# A nanobody against the strand face of a lysozyme inhibitor

A protein surface built mainly from β-strands poses an awkward chemical problem. Charged, polar and oily side chains sit close together, and a binder must cover the oily ones while replacing the hydrogen bonds that the others made with water. The target here was a lysozyme inhibitor from Enterobacterales, and the binder was a nanobody of 117 residues. Every structure and every effect on binding described here was computed, and none was measured.

Target sequence: MNHVALITVLSLVMAVSPHARAENKVMDITLICENSITADIHYADEQGFIDINSPDGERKIRLHKADIVDKYSIITFYDGSALAKVMFMNGSKLNHFELQIGPHGELNTCKGVR

Starting nanobody: EVQLVESGGGLVQPGGSLRLSCAASGGTISTAVMGWFRQAPGKEREFVAAIRVSRDDTAYADSVKGRFTISADNSKNTAYLQMNSLKPEDTAVYYCAKLNSRGGLDWGQGTLVTVSS

The predicted pose of the binder on its target:
């Protein structure tokens, strides 16, 4: 588990709560995706999750890890059963994301609103 | 339950401008994420723009960036989409949406925008 990578990636994509001290950051972002999918990503108190709403129903999946691979960051949510991944290009304006639901799911193009 | 009513659609020439309005009732937009989507004939509904009203933080589809501006007026409980430099490809029914407490979207009825000579 790489806490530096996790915090680095989350800080790139999520709004930090006003007045929050660095050691207790509260971070969130809303993803609005194609195919009638929305997702809320929330991180606070060293815990995070994604709440996905889709035509197939609602899913809440705990944050598992985040990785930085070359020019991309990948946030993985996994609770032992359900899996989701959020990917974006580092250094760009954070309004383009890909959301994969399930290990074999198609990528869904999303825009982020912090 | 919130209700959303779009207005401002119509026929406009290429290069022209339109301003769409989305009046909300039954709930405030001041802390909400509001969005605009569009659906052209024979195509899937696609994202156009979104705003988190409390932070004035916005996102746009690449195809409209620089031409369209989403905004909100809390005193009127209304979101807007200013559309400039309109192209025939922008022809669609435009839908307003509000992110609800369950993470889904509440939709308006849509307003037709036609860009044609």

Residues are numbered sequentially along each chain, without an antibody numbering scheme. Each candidate was made from the parent, the best design up to that point, and compared with it. All edits were in the nanobody, whose starting sequence could not be placed reliably on the target.

## Across the binding loops

The first candidate combined Ala59His in CDR2 with Leu105Met in CDR3 and came out behind in the prediction. It introduced an imidazole ring and a more flexible hydrophobic chain, but its placement was as uncertain as the parent's, so no contact could explain the difference.

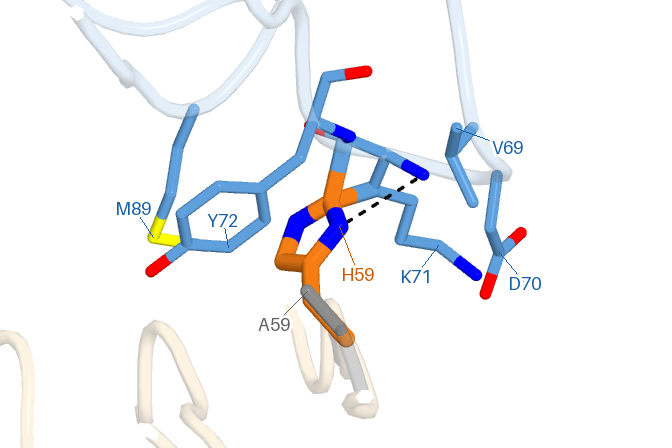
Ala59His near target Val69, Asp70, Lys71, Tyr72 and Met89, with the old binder overlaid on the new pose; close-ups show old side chains in gray, new ones in orange and target residues in blue. Each close-up shows one of several predicted models, with close polar atoms joined by dashes; the description keeps to bonds found in a majority of the models.

Arg55Ile and Asp57Val, both in CDR2, were together predicted to be deleterious. Charged side chains gave way to branched hydrocarbons, and the binding mode remained unresolved. The starting design stayed the parent.

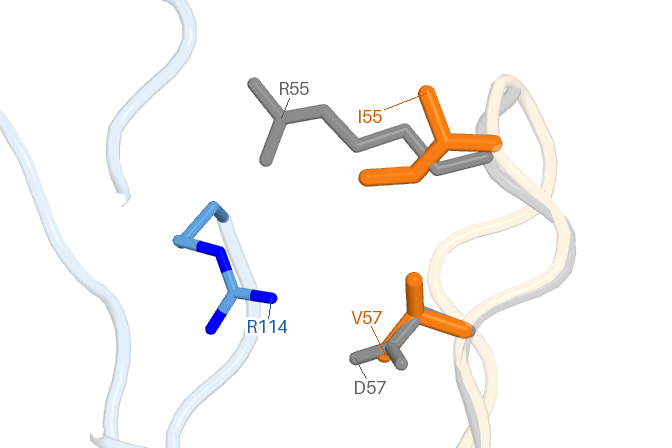
Arg55Ile and Asp57Val beside target Arg114, with the old binder overlaid on the new pose.

Val33Ile, in CDR1, was expected to hurt. It enlarged the side chain by one carbon, but neither version had a trustworthy position on the target, leaving the cause unclear.

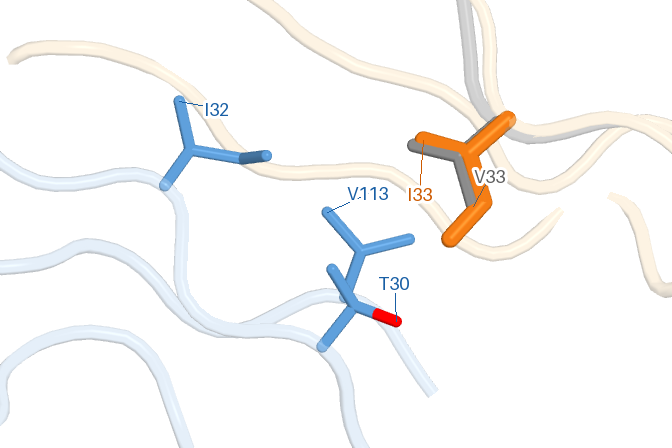
Val33Ile with target Thr30, Ile32 and Val113.

## CDR3 and CDR2 along the target's strands

Leu99His, in CDR3, was predicted to stabilize the complex greatly. A well-defined pose emerged, with His99 lying against target Thr30 and Asp40 and hydrogen-bonding to the aspartate. Leucine has nothing to offer a carboxylate, so a hydrogen-bond donor here plausibly fixed the loop in place. This candidate became the parent.

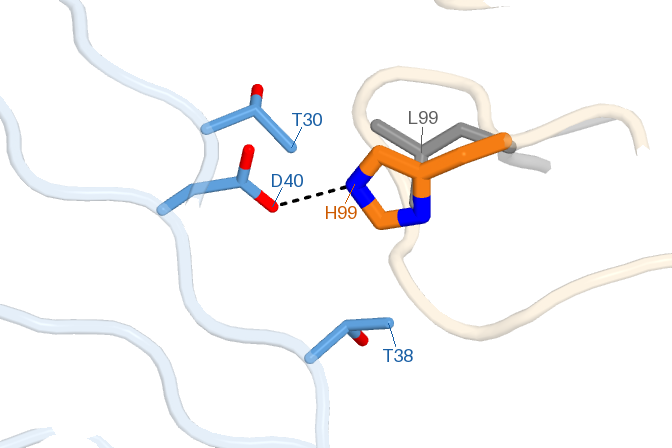
Leu99His with target Thr30, Thr38 and Asp40.

Pairing Arg52Tyr in CDR2 with Gly104Pro in CDR3 put the next candidate far behind in the prediction. In the parent, Arg52 hydrogen-bonded to target Thr30 and the backbone of Val113 while resting on Arg114, and the backbone of Gly104 bonded to target Thr38. After the edits, the pose was no longer dependable. Tyrosine cannot reproduce arginine's fan of donors, and proline restricts the backbone and lacks an amide hydrogen, so either could have been responsible.

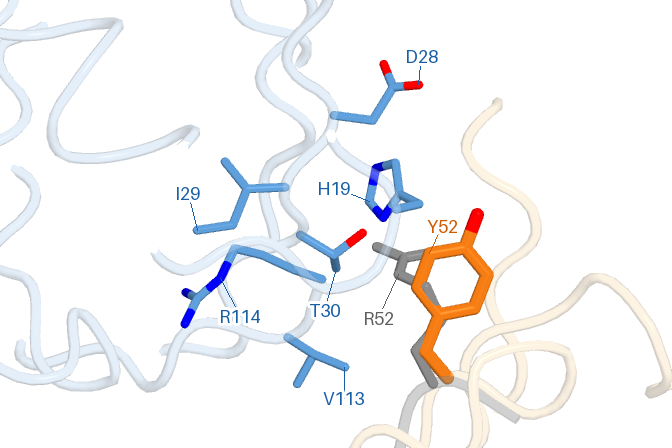
Arg52Tyr with target His19, Asp28, Ile29, Thr30, Val113 and Arg114.

Gly103Arg, in CDR3, was predicted to be beneficial and was carried forward. The glycine had only grazed target Thr38, Asp40 and Asn53, and the arginine merely brushed Asn53. However, the backbone of nanobody Ser101 gained a hydrogen bond to Asn53. The benefit may therefore have come from a change in loop shape, since the new charge formed no salt bridge.

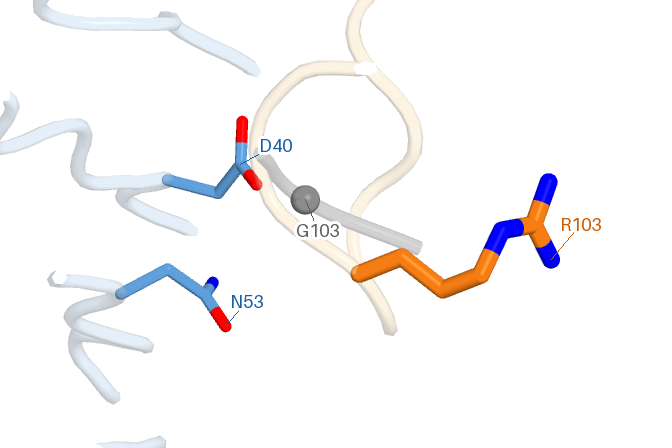
Gly103Arg with target Asp40 and Asn53.

His99Val with Gly104Arg was predicted to destabilize the complex. Histidine had covered target Thr30 and Thr38 and bonded to Asp40, whereas valine met only Ile32. Arg104 stayed at the fringe of target Thr38, Asn53 and Glu58.

Nanobody Arg103 gained a salt bridge to Asp40 and a backbone bond to Thr38, but the Ser101 bond to Asn53 disappeared, as did the contact between framework Phe47 and target Ile32. An attractive new ion pair apparently could not pay for the wider rearrangement.

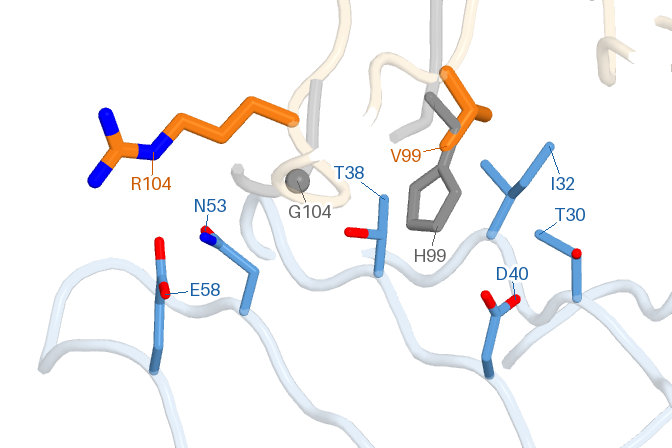
His99Val and Gly104Arg with target Thr30, Ile32, Thr38, Asp40, Asn53 and Glu58.

Gly104His alone was expected to hurt badly. Glycine had made only glancing contact with target Thr38 and Asn53, yet with histidine the nanobody could no longer be positioned with confidence. A residue with little contact can still matter, perhaps here because glycine needs little room and allows unusual backbone angles.

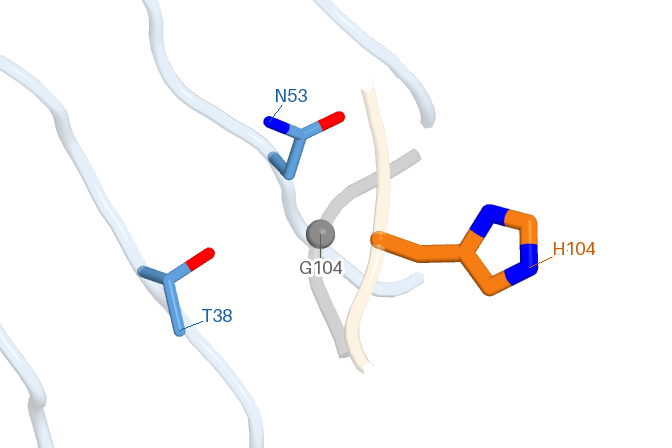
Gly104His with target Thr38 and Asn53.

The prediction placed Arg52Lys with Ser101Asp far behind the parent. Lysine lay against target Val113 and Arg114 but made none of arginine's hydrogen bonds. Asp101 kept the backbone bond to target Asn53 while bringing a negative charge close to Asp40. Both lost bonding and repulsion were plausible costs, and a new contact between nanobody Val33 and target Val113 did not offset them.

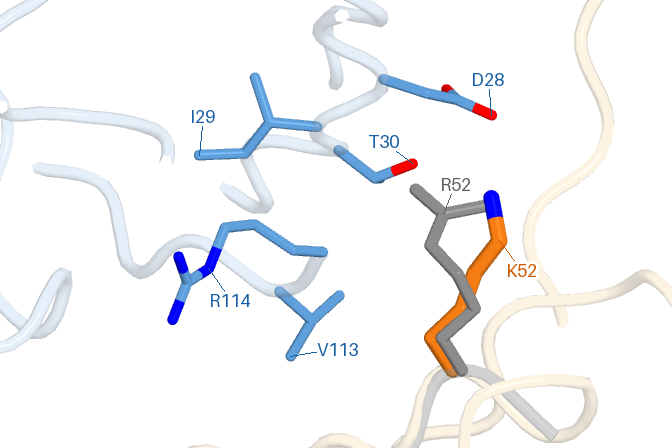
Arg52Lys with target Asp28, Ile29, Thr30, Val113 and Arg114.

## CDR3 around target Asp40 and Phe49

Arg102Tyr was predicted to be deleterious. Arginine had skimmed target Asn53 and Glu58, and tyrosine did little more, adding a faint touch on Asp51. The edit may have given up a favorable charge near acidic residues without seating the ring.

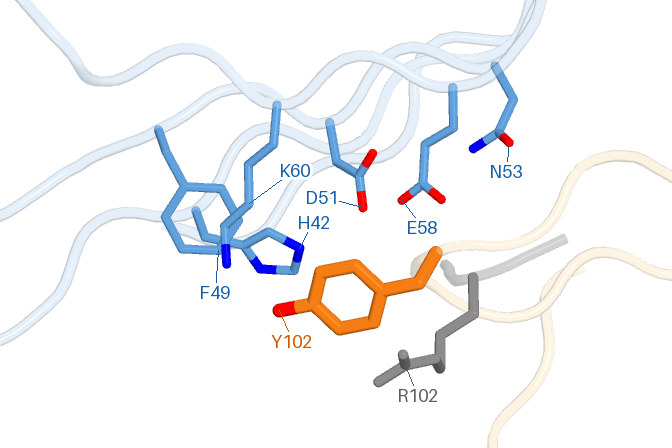
Arg102Tyr with target His42, Phe49, Asp51, Asn53, Glu58 and Lys60.

His99Lys together with Arg102Tyr came out ahead in the prediction and became the parent. Lysine preserved the packing on target Thr30 and Thr38 and replaced histidine's hydrogen bond to Asp40 with a salt bridge. Tyr102 now settled onto target Asp40, His42, Phe49 and Asp51, hydrogen-bonding to His42 and, through its backbone, to Asp40.

This candidate differed from the previous one only at position 99, so lysine evidently helped when tyrosine was present, possibly by letting the loop seat the ring. Lysine was never tried without the tyrosine.

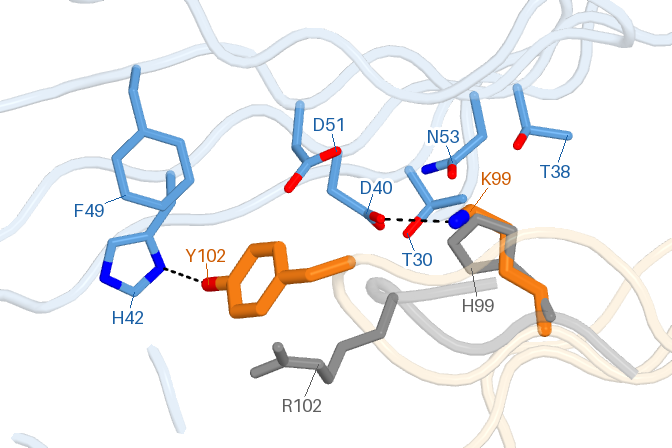
His99Lys and Arg102Tyr with target Thr30, Thr38, Asp40, His42, Phe49, Asp51 and Asn53.

## CDR2, CDR3 and the target's C-terminal end

Asp57Ser in CDR2 and Ser101Thr in CDR3 were jointly expected to help, and both were kept. Ser57 still leaned on target Arg114, although it lost the aspartate's hydrogen bond to that residue's backbone. Thr101 made firm contact with target Asp40, which serine had hardly reached. The extra methyl group may have improved the fit, or removing a negative charge may have suited this acidic face; the pair did not separate these effects.

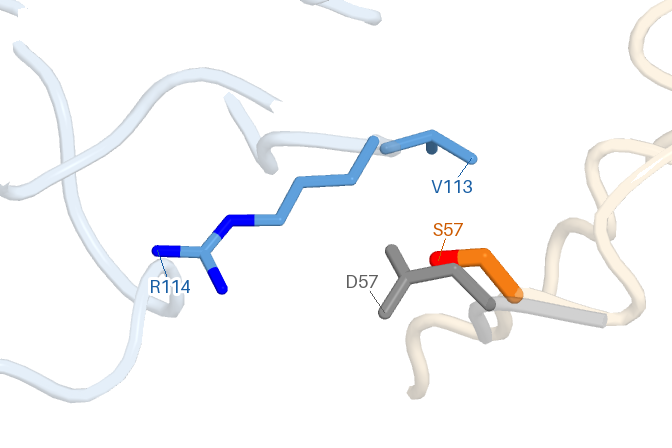
Asp57Ser with target Val113 and Arg114.

Arg52Gln with Tyr102Gln was predicted to destabilize the complex severely. Gln52 still touched target Arg114 but lost the hydrogen bonds to Thr30 and to the backbone of Val113 and Arg114. Gln102 left the tyrosine's site on target Asp40, Phe49 and Asp51 for slight contacts around Asn53 and Glu58. Nanobody Val33 moved from target Val113 to Ile32, and Thr101 came off Asp40. Both loops were disturbed, so neither edit could take the blame alone.

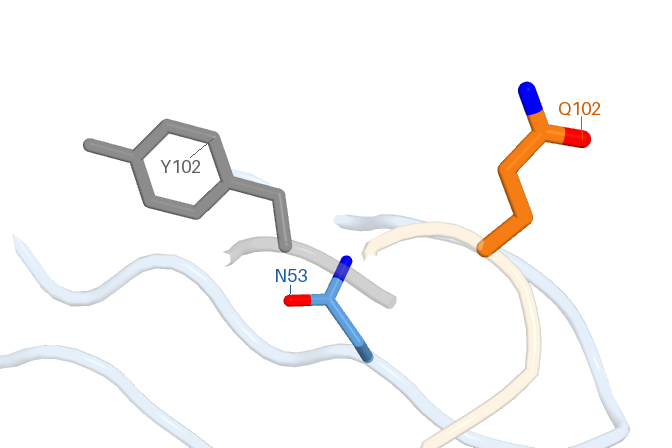
Tyr102Gln beside target Asn53, with the old binder overlaid on the new pose.

## CDR1 and the tip of CDR3

Val33Ile, tried again on this parent, was predicted to be neutral and was not kept. Isoleucine rested on target Thr30 and Val113 just as valine had, while nanobody Ser57 lost its contact with Arg114. The extra carbon seemed to find nothing more to cover.

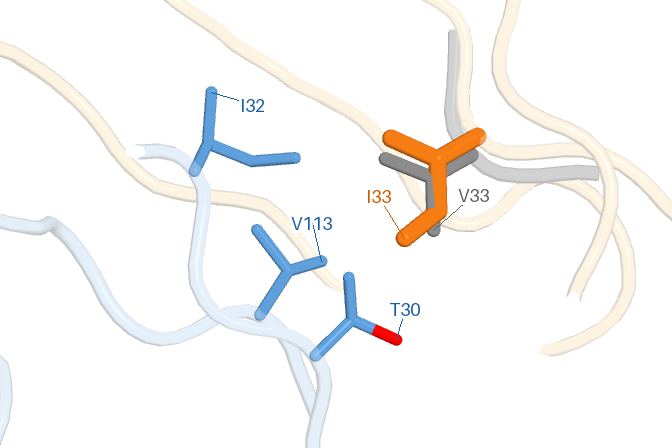
Val33Ile with target Thr30, Ile32 and Val113.

Tyr102His fell behind in the prediction. Histidine formed hydrogen bonds to target Asp51 and Glu58, but gave up tyrosine's packing on Asp40, Phe49 and Asp51 and its backbone bond to Asp40. Nanobody Thr101 also parted from Asp40. This suggested that a large, well-seated ring was worth more than the new polar contacts.

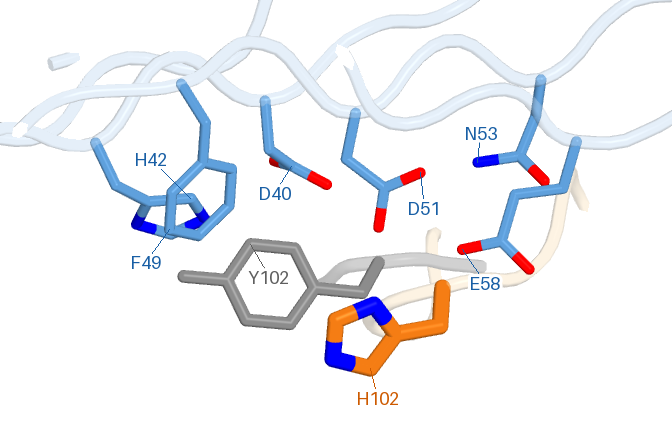
Tyr102His with target Asp40, His42, Phe49, Asp51, Asn53 and Glu58.

Gly104Leu was predicted to be strongly deleterious. Leucine pressed against target Asn53, which glycine had scarcely met, and nanobody Tyr102 regained a hydrogen bond to His42. However, nanobody Val33 lost target Thr30, and Thr101 lost Asp40. Every candidate that replaced Gly104 fared worse, consistent with a loop that needed glycine's small size or flexibility.

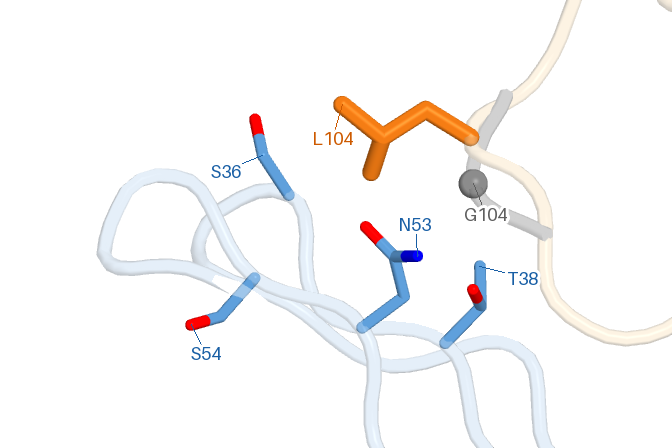
Gly104Leu with target Ser36, Thr38, Asn53 and Ser54.

## The whole interface

The best design overall carried Asp57Ser, Leu99Lys, Ser101Thr, Arg102Tyr and Gly103Arg. It came out far ahead of the start in the prediction, with a confidently modelled interface.

Final nanobody: EVQLVESGGGLVQPGGSLRLSCAASGGTISTAVMGWFRQAPGKEREFVAAIRVSRDSTAYADSVKGRFTISADNSKNTAYLQMNSLKPEDTAVYYCAKKNTYRGLDWGQGTLVTVSS

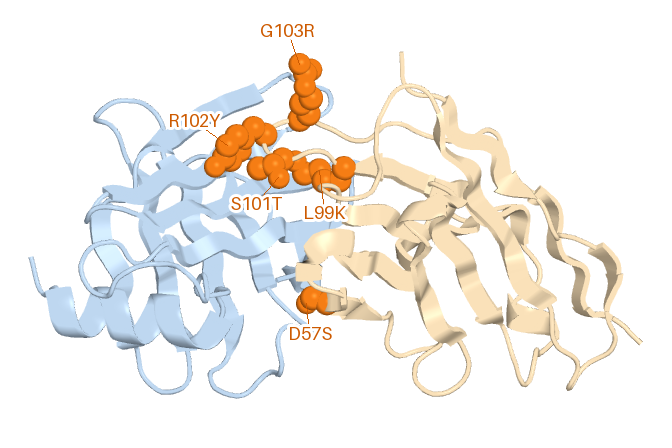
The final complex, with the target in pale blue, the nanobody in pale orange and side chains that differ from the start as orange spheres.

The predictions favored a binder organized around target Asp40. Nanobody position 99 did best with a donor for that carboxylate, either histidine or, alongside Tyr102, lysine. With Lys99 present, tyrosine was the preferred residue tested at 102, covering target Asp40, Phe49 and Asp51. Thr101 and Ser57 were favored as a pair, and Arg103 seemed to help indirectly.

A second anchor lay at the target's C-terminal end. Nanobody Arg52 bonded to Thr30 and the terminal backbone, while Arg55 bonded to the Arg114 backbone and formed a salt bridge with Asp28. Both arginines looked worth keeping, although neither was edited alone. Hydrophobic support came from nanobody Val33 on target Thr30 and Val113, framework Phe37 and Phe47 on Ile32, and Leu105 on Thr38. Framework Lys65 added a hydrogen bond to target Asn95.

The predictions argued against replacing Gly104 and, less directly, against a purely hydrophobic residue at 99 or an acidic one at 101. Above all, they favored keeping CDR3 seated around target Asp40 and CDR2 on the terminal backbone over gaining an isolated contact elsewhere.